The starting design was an 83-residue minibinder that lay against the lysozyme inhibitor LprI N-terminal domain-containing protein from Aeromonas, mainly through its first and third helices. All the structures and outcomes here came from computation, not from experiment.

Target sequence: MKGLVLGAVLAVCTGTAWGQQLSNKYPNGIDYVESYDARYCAMVAHQANVTMKLRLFYGESRAKALEAARREIDWSAESGDNLAATNGLIRVRLIHEAYQKPLPGSDEGKSQLVNEFESSVMKRCLGRS

Starting binder: SDLEKIKELYKETIRFVGDSMMNPPDENDPEEKKKVVDQADKRIEVLKKLAEKVKDSSDDKYIKKTADFLISKLEYLENFLEK

The predicted pose of the binder on its target:
Amino acid sequence: MKGLVLGAVLAVCTGTAWGQQLSNKYPNGIDYVESYDARYCAMVAHQANVTMKLRLFYGESRAKALEAARREIDWSAESGDNLAATNGLIRVRLIHEAYQKPLPGSDEGKSQLVNEFESSVMKRCLGRS
Amino acid sequence: SDLEKIKELYKETIRFVGDSMMNPPDENDPEEKKKVVDQADKRIEVLKKLAEKVKDSSDDKYIKKTADFLISKLEYLENFLEK
């Protein structure tokens, strides 16, 4: 009962958004790599946005954020979903970076920091190739 | 199979890197940070070399593209670890 509820929540929150099959052809090497890379970096940047929002507007502790990323990594290792495991590790890095930023004193400053963090992660991810 | 070998090493690599990232060195200890990142990078490099070997030796198009895909994702991970 408890494990069933937790499993259903984790599958919906993590697997469906990230692990959803773009197409069987895309993983099979048909001509999609650069489009996938742009989508991948958008998803990584969105993770940065959510991470900072949870910190700044919802008061999530660093420890709780890290616990969620650890669960994603562990679930991915058990399920064999190689994409989710890599994403979980990047998420851990993003959490540490997000929680090192000074806390803004206003809601406008918080929104600005969220956007700036997301944009910097997108730029870093795209510049990787 | 070659794909199973990659998956098994990937799982071990992810757990190793994850454990070291959960409690990173103090930011005031740049030498320890560099040591930990270098160890993680070495583990990732071993996995990438296995994936490259499988990519080059396999006749299966699906296996080749899966190996390519893994290499790409590991390179994104390395990029984020550098800082």

On helix 1, the binder's Ile14, Val17, Met21 and Met22 formed a nonpolar strip over target residues including Ala85, Leu89 and Val92. On helix 3, the binder's Tyr76 and Phe80 reached a patch around the target's Tyr40 and Cys125.

The predicted consequence of the first substitution, Asn79Asp, was much weaker binding. The binder's Asn79 had hydrogen-bonded to the backbone of target Arg124, and the variant could not be placed reliably. Aspartate lacks the amide's hydrogen-bond donor, which may have been the problem.

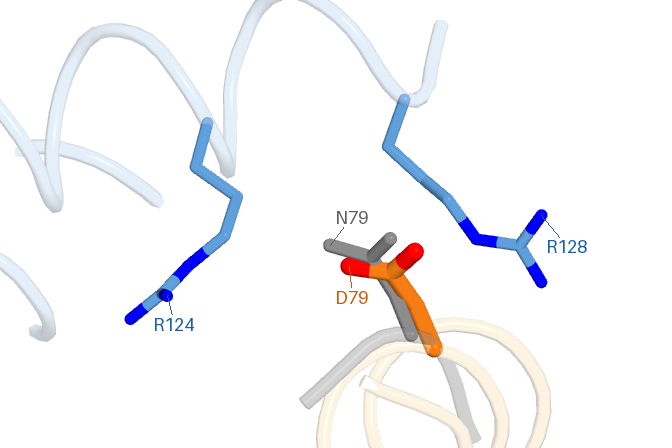
Asn79Asp near target Arg124 and Arg128, with the old side chain gray, the new one orange and target residues blue. Each close-up shows one of several predicted models, with close polar atoms joined by dashes; the text counts only contacts that most of the models share.

As a result of Ile63Val, predicted affinity increased, and this became the working design. Neither side chain, on helix 3, made steady contact with the target. Elsewhere, the binder's Glu27 gained a hydrogen bond to target Gln100, while its Tyr10 lost touch with Asn82. Any benefit from removing a methyl group was presumably indirect.

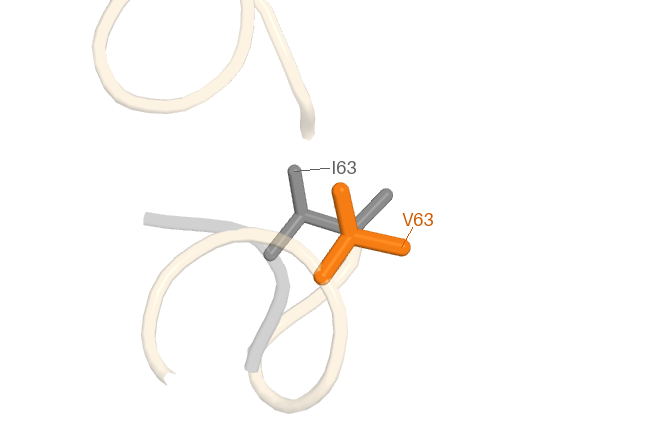
Ile63Val, with no target residue near enough to draw.

When Ile14Phe, Lys73Glu and Leu77Tyr were introduced together, modelled binding was greatly weakened, with no dependable pose. Ile14 and Leu77 had both rested on the target's Thr86 and Leu89, while Lys73 hydrogen-bonded to its Tyr36. Crowding by the rings or the charge reversal could have been responsible.

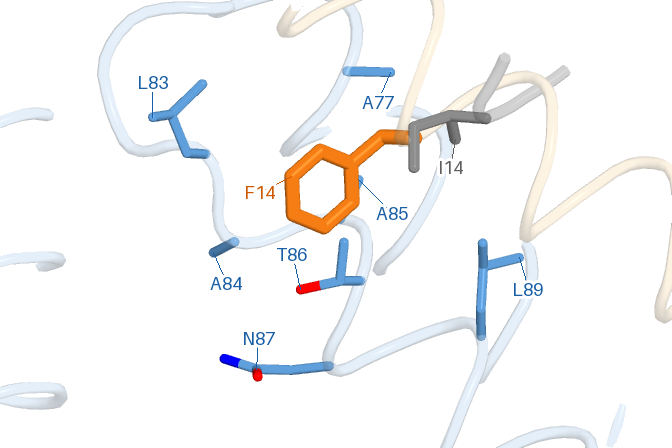
Ile14Phe laid onto the earlier design's pose, near target Ala85, Thr86 and Leu89.

Tyr10Asn made for a far worse predicted binder. The tyrosine, on helix 1, had lain against target Leu83 and Ala85 and hydrogen-bonded to their backbone. The variant found no convincing position, perhaps because asparagine was too short to reach those partners.

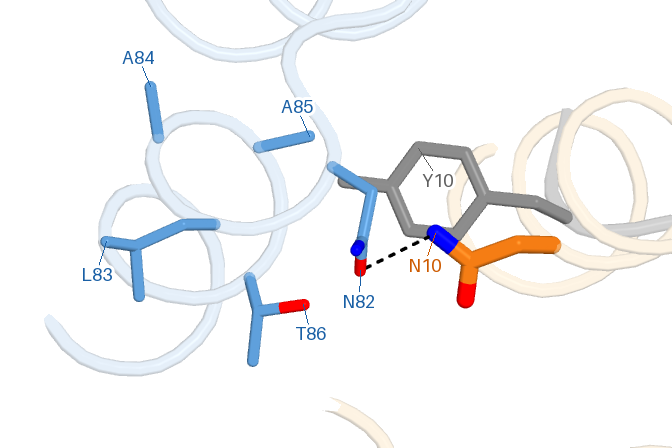
Tyr10Asn beside target Asn82, Leu83 and Ala85.

The affinity of the Arg15Lys, Tyr76Phe and Asn79Asp variant was estimated to be far below that of the working design, and its placement was uncertain. Arg15 had only grazed target Glu78, but phenylalanine removed the hydroxyl with which Tyr76 bonded to target Asp37. Since Asn79Asp had already fared badly alone, this said little about the other two substitutions.

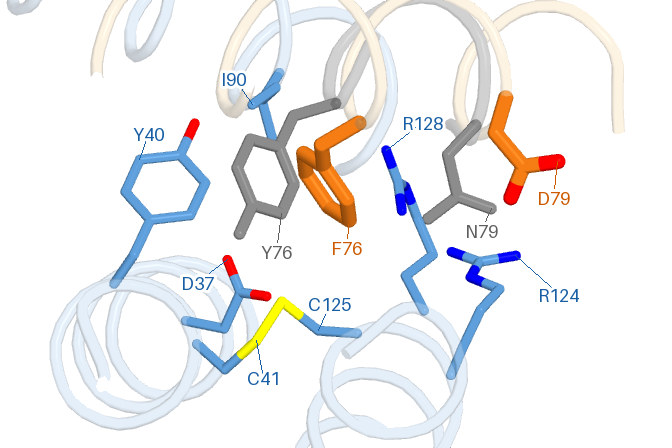
Tyr76Phe and Asn79Asp near target Asp37, Tyr40, Arg124 and Arg128.

With Pro24Ala, the binder was a much weaker predicted hit, lacking a trustworthy pose. Pro24, in the loop after helix 1, had leaned on target His96. Alanine offers less surface and a more flexible backbone, and either could have mattered.

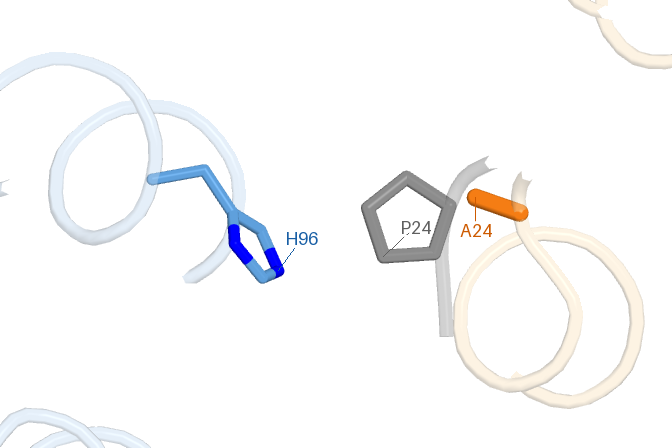
Pro24Ala laid onto the earlier design's pose, next to target His96.

The consequence of Lys73Phe was weaker computed binding. The lysine had bonded to target Tyr36 and lain along Tyr40, whereas the phenylalanine met Asn82 and Ala85 in a different binding pose. The ring could not supply the hydrogen bond, and its new contacts apparently did not compensate.

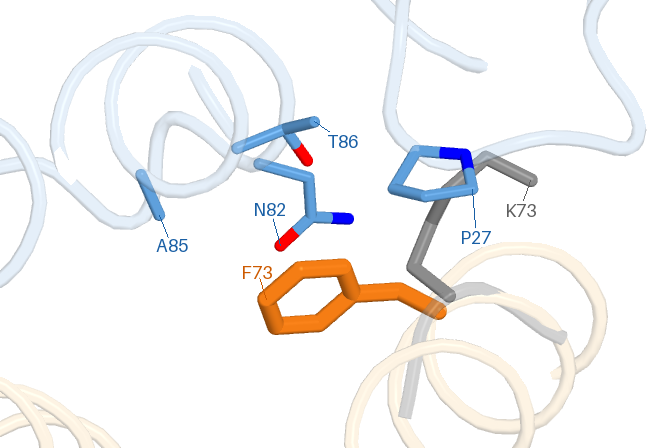
Lys73Phe near target Asn82 and Ala85, with the old binder laid onto the new pose.

As a result of Tyr10Met, expected affinity fell sharply, and no clear binding arrangement emerged. Methionine is long and nonpolar, but cannot reproduce the tyrosine's hydrogen bonds to the backbone of target Leu83 and Ala85. Together with the asparagine result, this suggested that the position needed both reach and a polar tip.

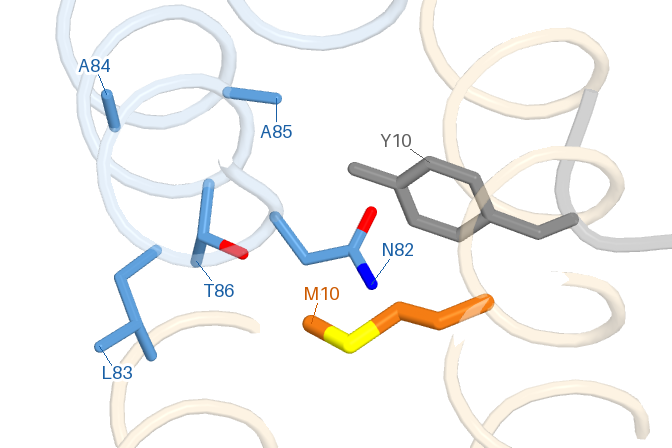
Tyr10Met beside target Leu83, Ala85 and Thr86.

When Lys7Leu, Ile14Ser and Val17Leu went into helix 1, predicted binding was much weakened. Leucine at 7 gave up a salt bridge with target Asp81, and serine at 14 only brushed Ala85 and Leu89, which isoleucine had covered. Leucine at 17 kept the Leu89 contact. The binder also shifted, losing its Pro24 contact with His96 and its Glu27 bond to Gln100, so no single cause could be assigned.

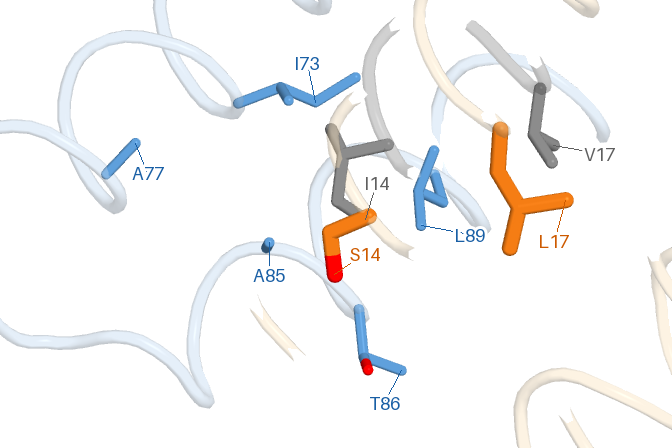
Ile14Ser and Val17Leu near target Ala85, Thr86 and Leu89.

Tyr76Leu made for a far poorer binder in the prediction, with no reliable placement. The tyrosine had bonded to target Asp37 and nestled against Tyr40, Cys41 and Cys125. Leucine has neither the hydroxyl nor the broad ring that probably suited this patch.

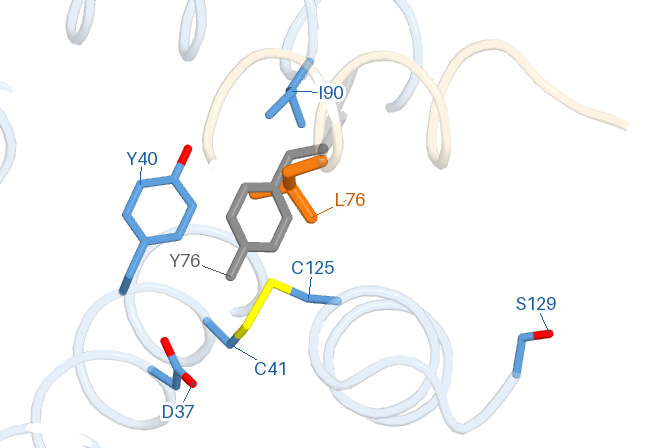
Tyr76Leu among target Asp37, Tyr40, Cys41 and Cys125.

The Glu27Gln, Lys73Thr and Leu77Val variant's affinity was estimated to be much lower than the working design's, and its pose was unresolved. The original residues had contacted the target's Gln100, Tyr36 and Leu89, respectively. Threonine and valine are shorter and branch at the beta carbon, so they may have lost reach and strained helix 3, though neither was tested alone.

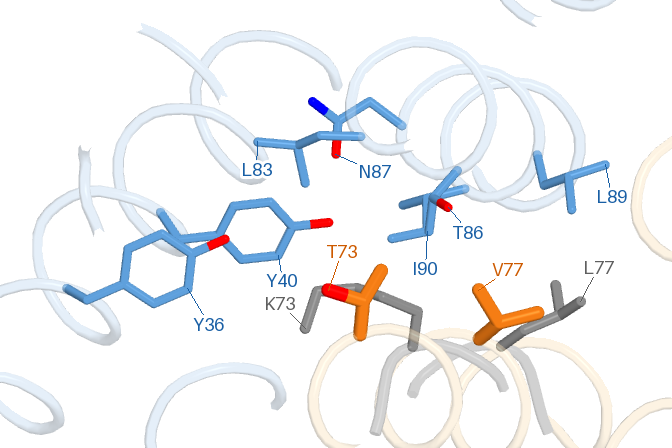
Lys73Thr and Leu77Val near target Tyr36, Tyr40, Thr86 and Leu89.

The binder with Met22Ile, Lys73His and Glu82Gln was predicted to be a far weaker hit. Isoleucine kept the methionine's contacts with target Arg70 and Val92 but missed Leu66. Histidine retained the bond to Tyr36, and glutamine at 82 just grazed Arg93. The binder's Tyr10 traded its backbone bonds at Leu83 and Ala85 for a bond to Thr86. These modest changes did not clearly explain so large a drop.

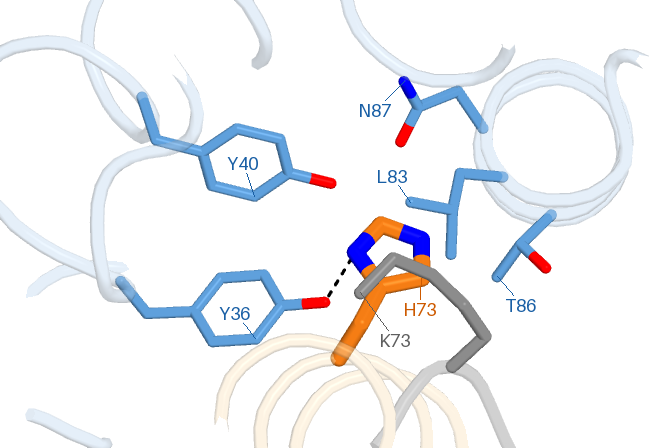
Lys73His near target Tyr36, Tyr40 and Leu83.

The modelled consequence of Leu77Asn was greatly weakened binding, without a credible pose. The leucine had sat against target Thr86 and Leu89, and a polar amide was likely a poor match for that largely nonpolar contact.

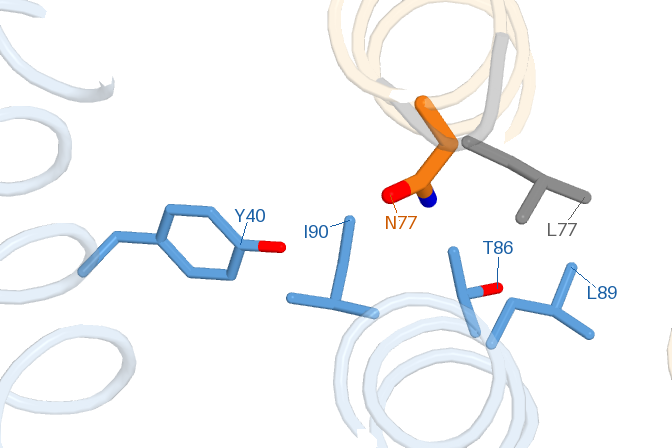
Leu77Asn facing target Thr86, Leu89 and Ile90.

As a result of Tyr10Lys, Lys65Asp and Lys83Gln, predicted affinity rose, and all three were carried into the working design. Lysine at 10, long and polar-tipped like tyrosine, hydrogen-bonded to the target's Asn82 and Gly80 backbone instead of Leu83 and Ala85. Aspartate at 65, previously a position without steady contact, lightly met target Pro27 and Asn28. Glutamine at 83 skimmed Arg93, whereas the lysine had lain against Arg124.

The binder shifted as well. Its Lys11 gained a salt bridge with target Glu78, its Ile14 moved from Thr86 and Leu89 toward Ala77, and its Glu27 let go of Gln100. Helix 3 now lay along the target's Leu89, Arg93 and His96. The gain belonged to the set, since no variant separated the substitutions.

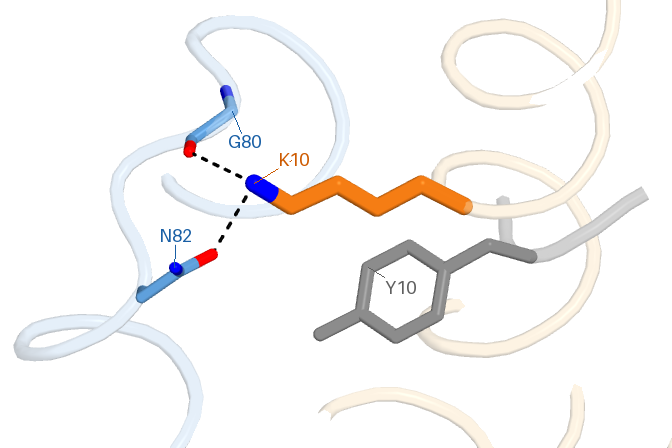
Tyr10Lys near target Gly80 and Asn82, with the old binder laid onto the new pose.

When Lys73His alone was introduced into this working design, computed binding weakened. The lysine now rested on target Leu89, and histidine added Ala85 and Thr86 as the pose shifted. Touching more residues did not help, possibly because the flexible lysine fitted better than a rigid ring.

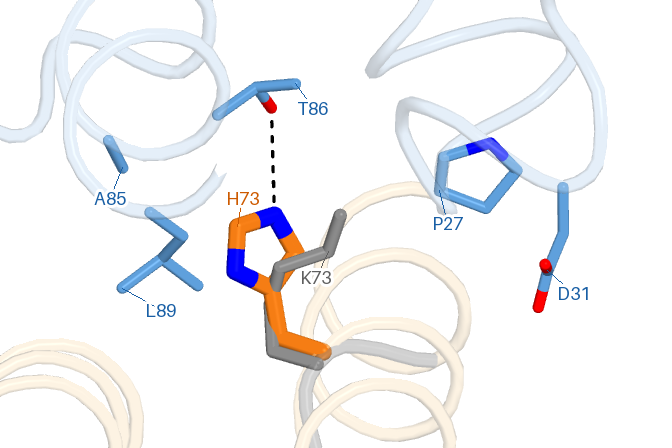
Lys73His near target Ala85, Thr86 and Leu89.

Lys73Arg, Phe80Ser and Gln83Phe made for a much worse predicted binder. Arginine met target Leu89 only lightly, serine kept just a trace of the phenylalanine's contact with Arg93 and none with His96, and the new ring at 83 found no steady partner. As the binder moved, its Tyr76 and Asn79 lost Arg93, and its Met22 lost Leu66. Removing the ring at 80 was a plausible cause, but was not isolated.

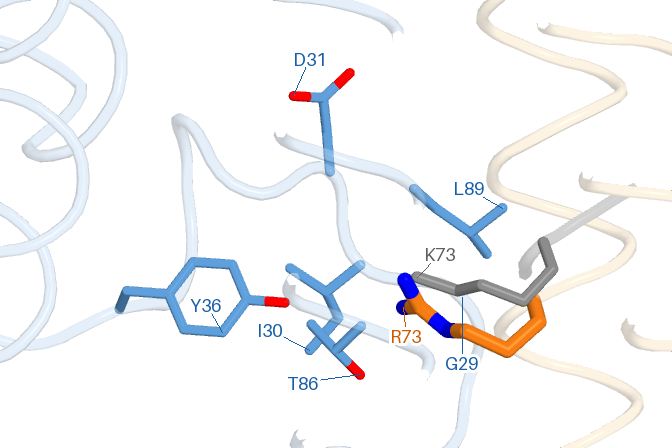
Lys73Arg near target Gly29, Thr86 and Leu89.

The best design overall carried Tyr10Lys, Ile63Val, Lys65Asp and Lys83Gln. It was predicted to bind far better than the start, with a confidently modelled interface.

Final binder: SDLEKIKELKKETIRFVGDSMMNPPDENDPEEKKKVVDQADKRIEVLKKLAEKVKDSSDDKYVKDTADFLISKLEYLENFLEQ

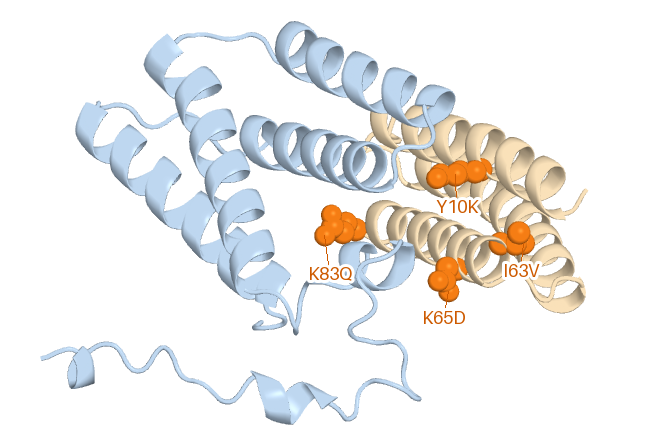
The final complex, with the target pale blue, the binder pale orange and side chains that differ from the start as orange spheres.

For this target, the predictions favored nonpolar side chains at binder positions 14, 17, 21 and 22, covering the surface around the target's Ala85, Leu89 and Val92, with proline at 24 against His96. Beside that strip, they favored a long hydrogen-bond donor at 10 for Gly80 and Asn82, and the best design had positive charges at 11 and 15 facing Glu78. On helix 3, it used aromatic rings at 69, 76 and 80, lysine at 73 against Leu89, and asparagine at 79 bonded to Arg93.

The predictions argued against rings at 73, alanine at 24, and asparagine or methionine at 10. They also disfavored leucine at 76, asparagine at 77 and aspartate at 79, although those were tried only before helix 3 moved to its final position.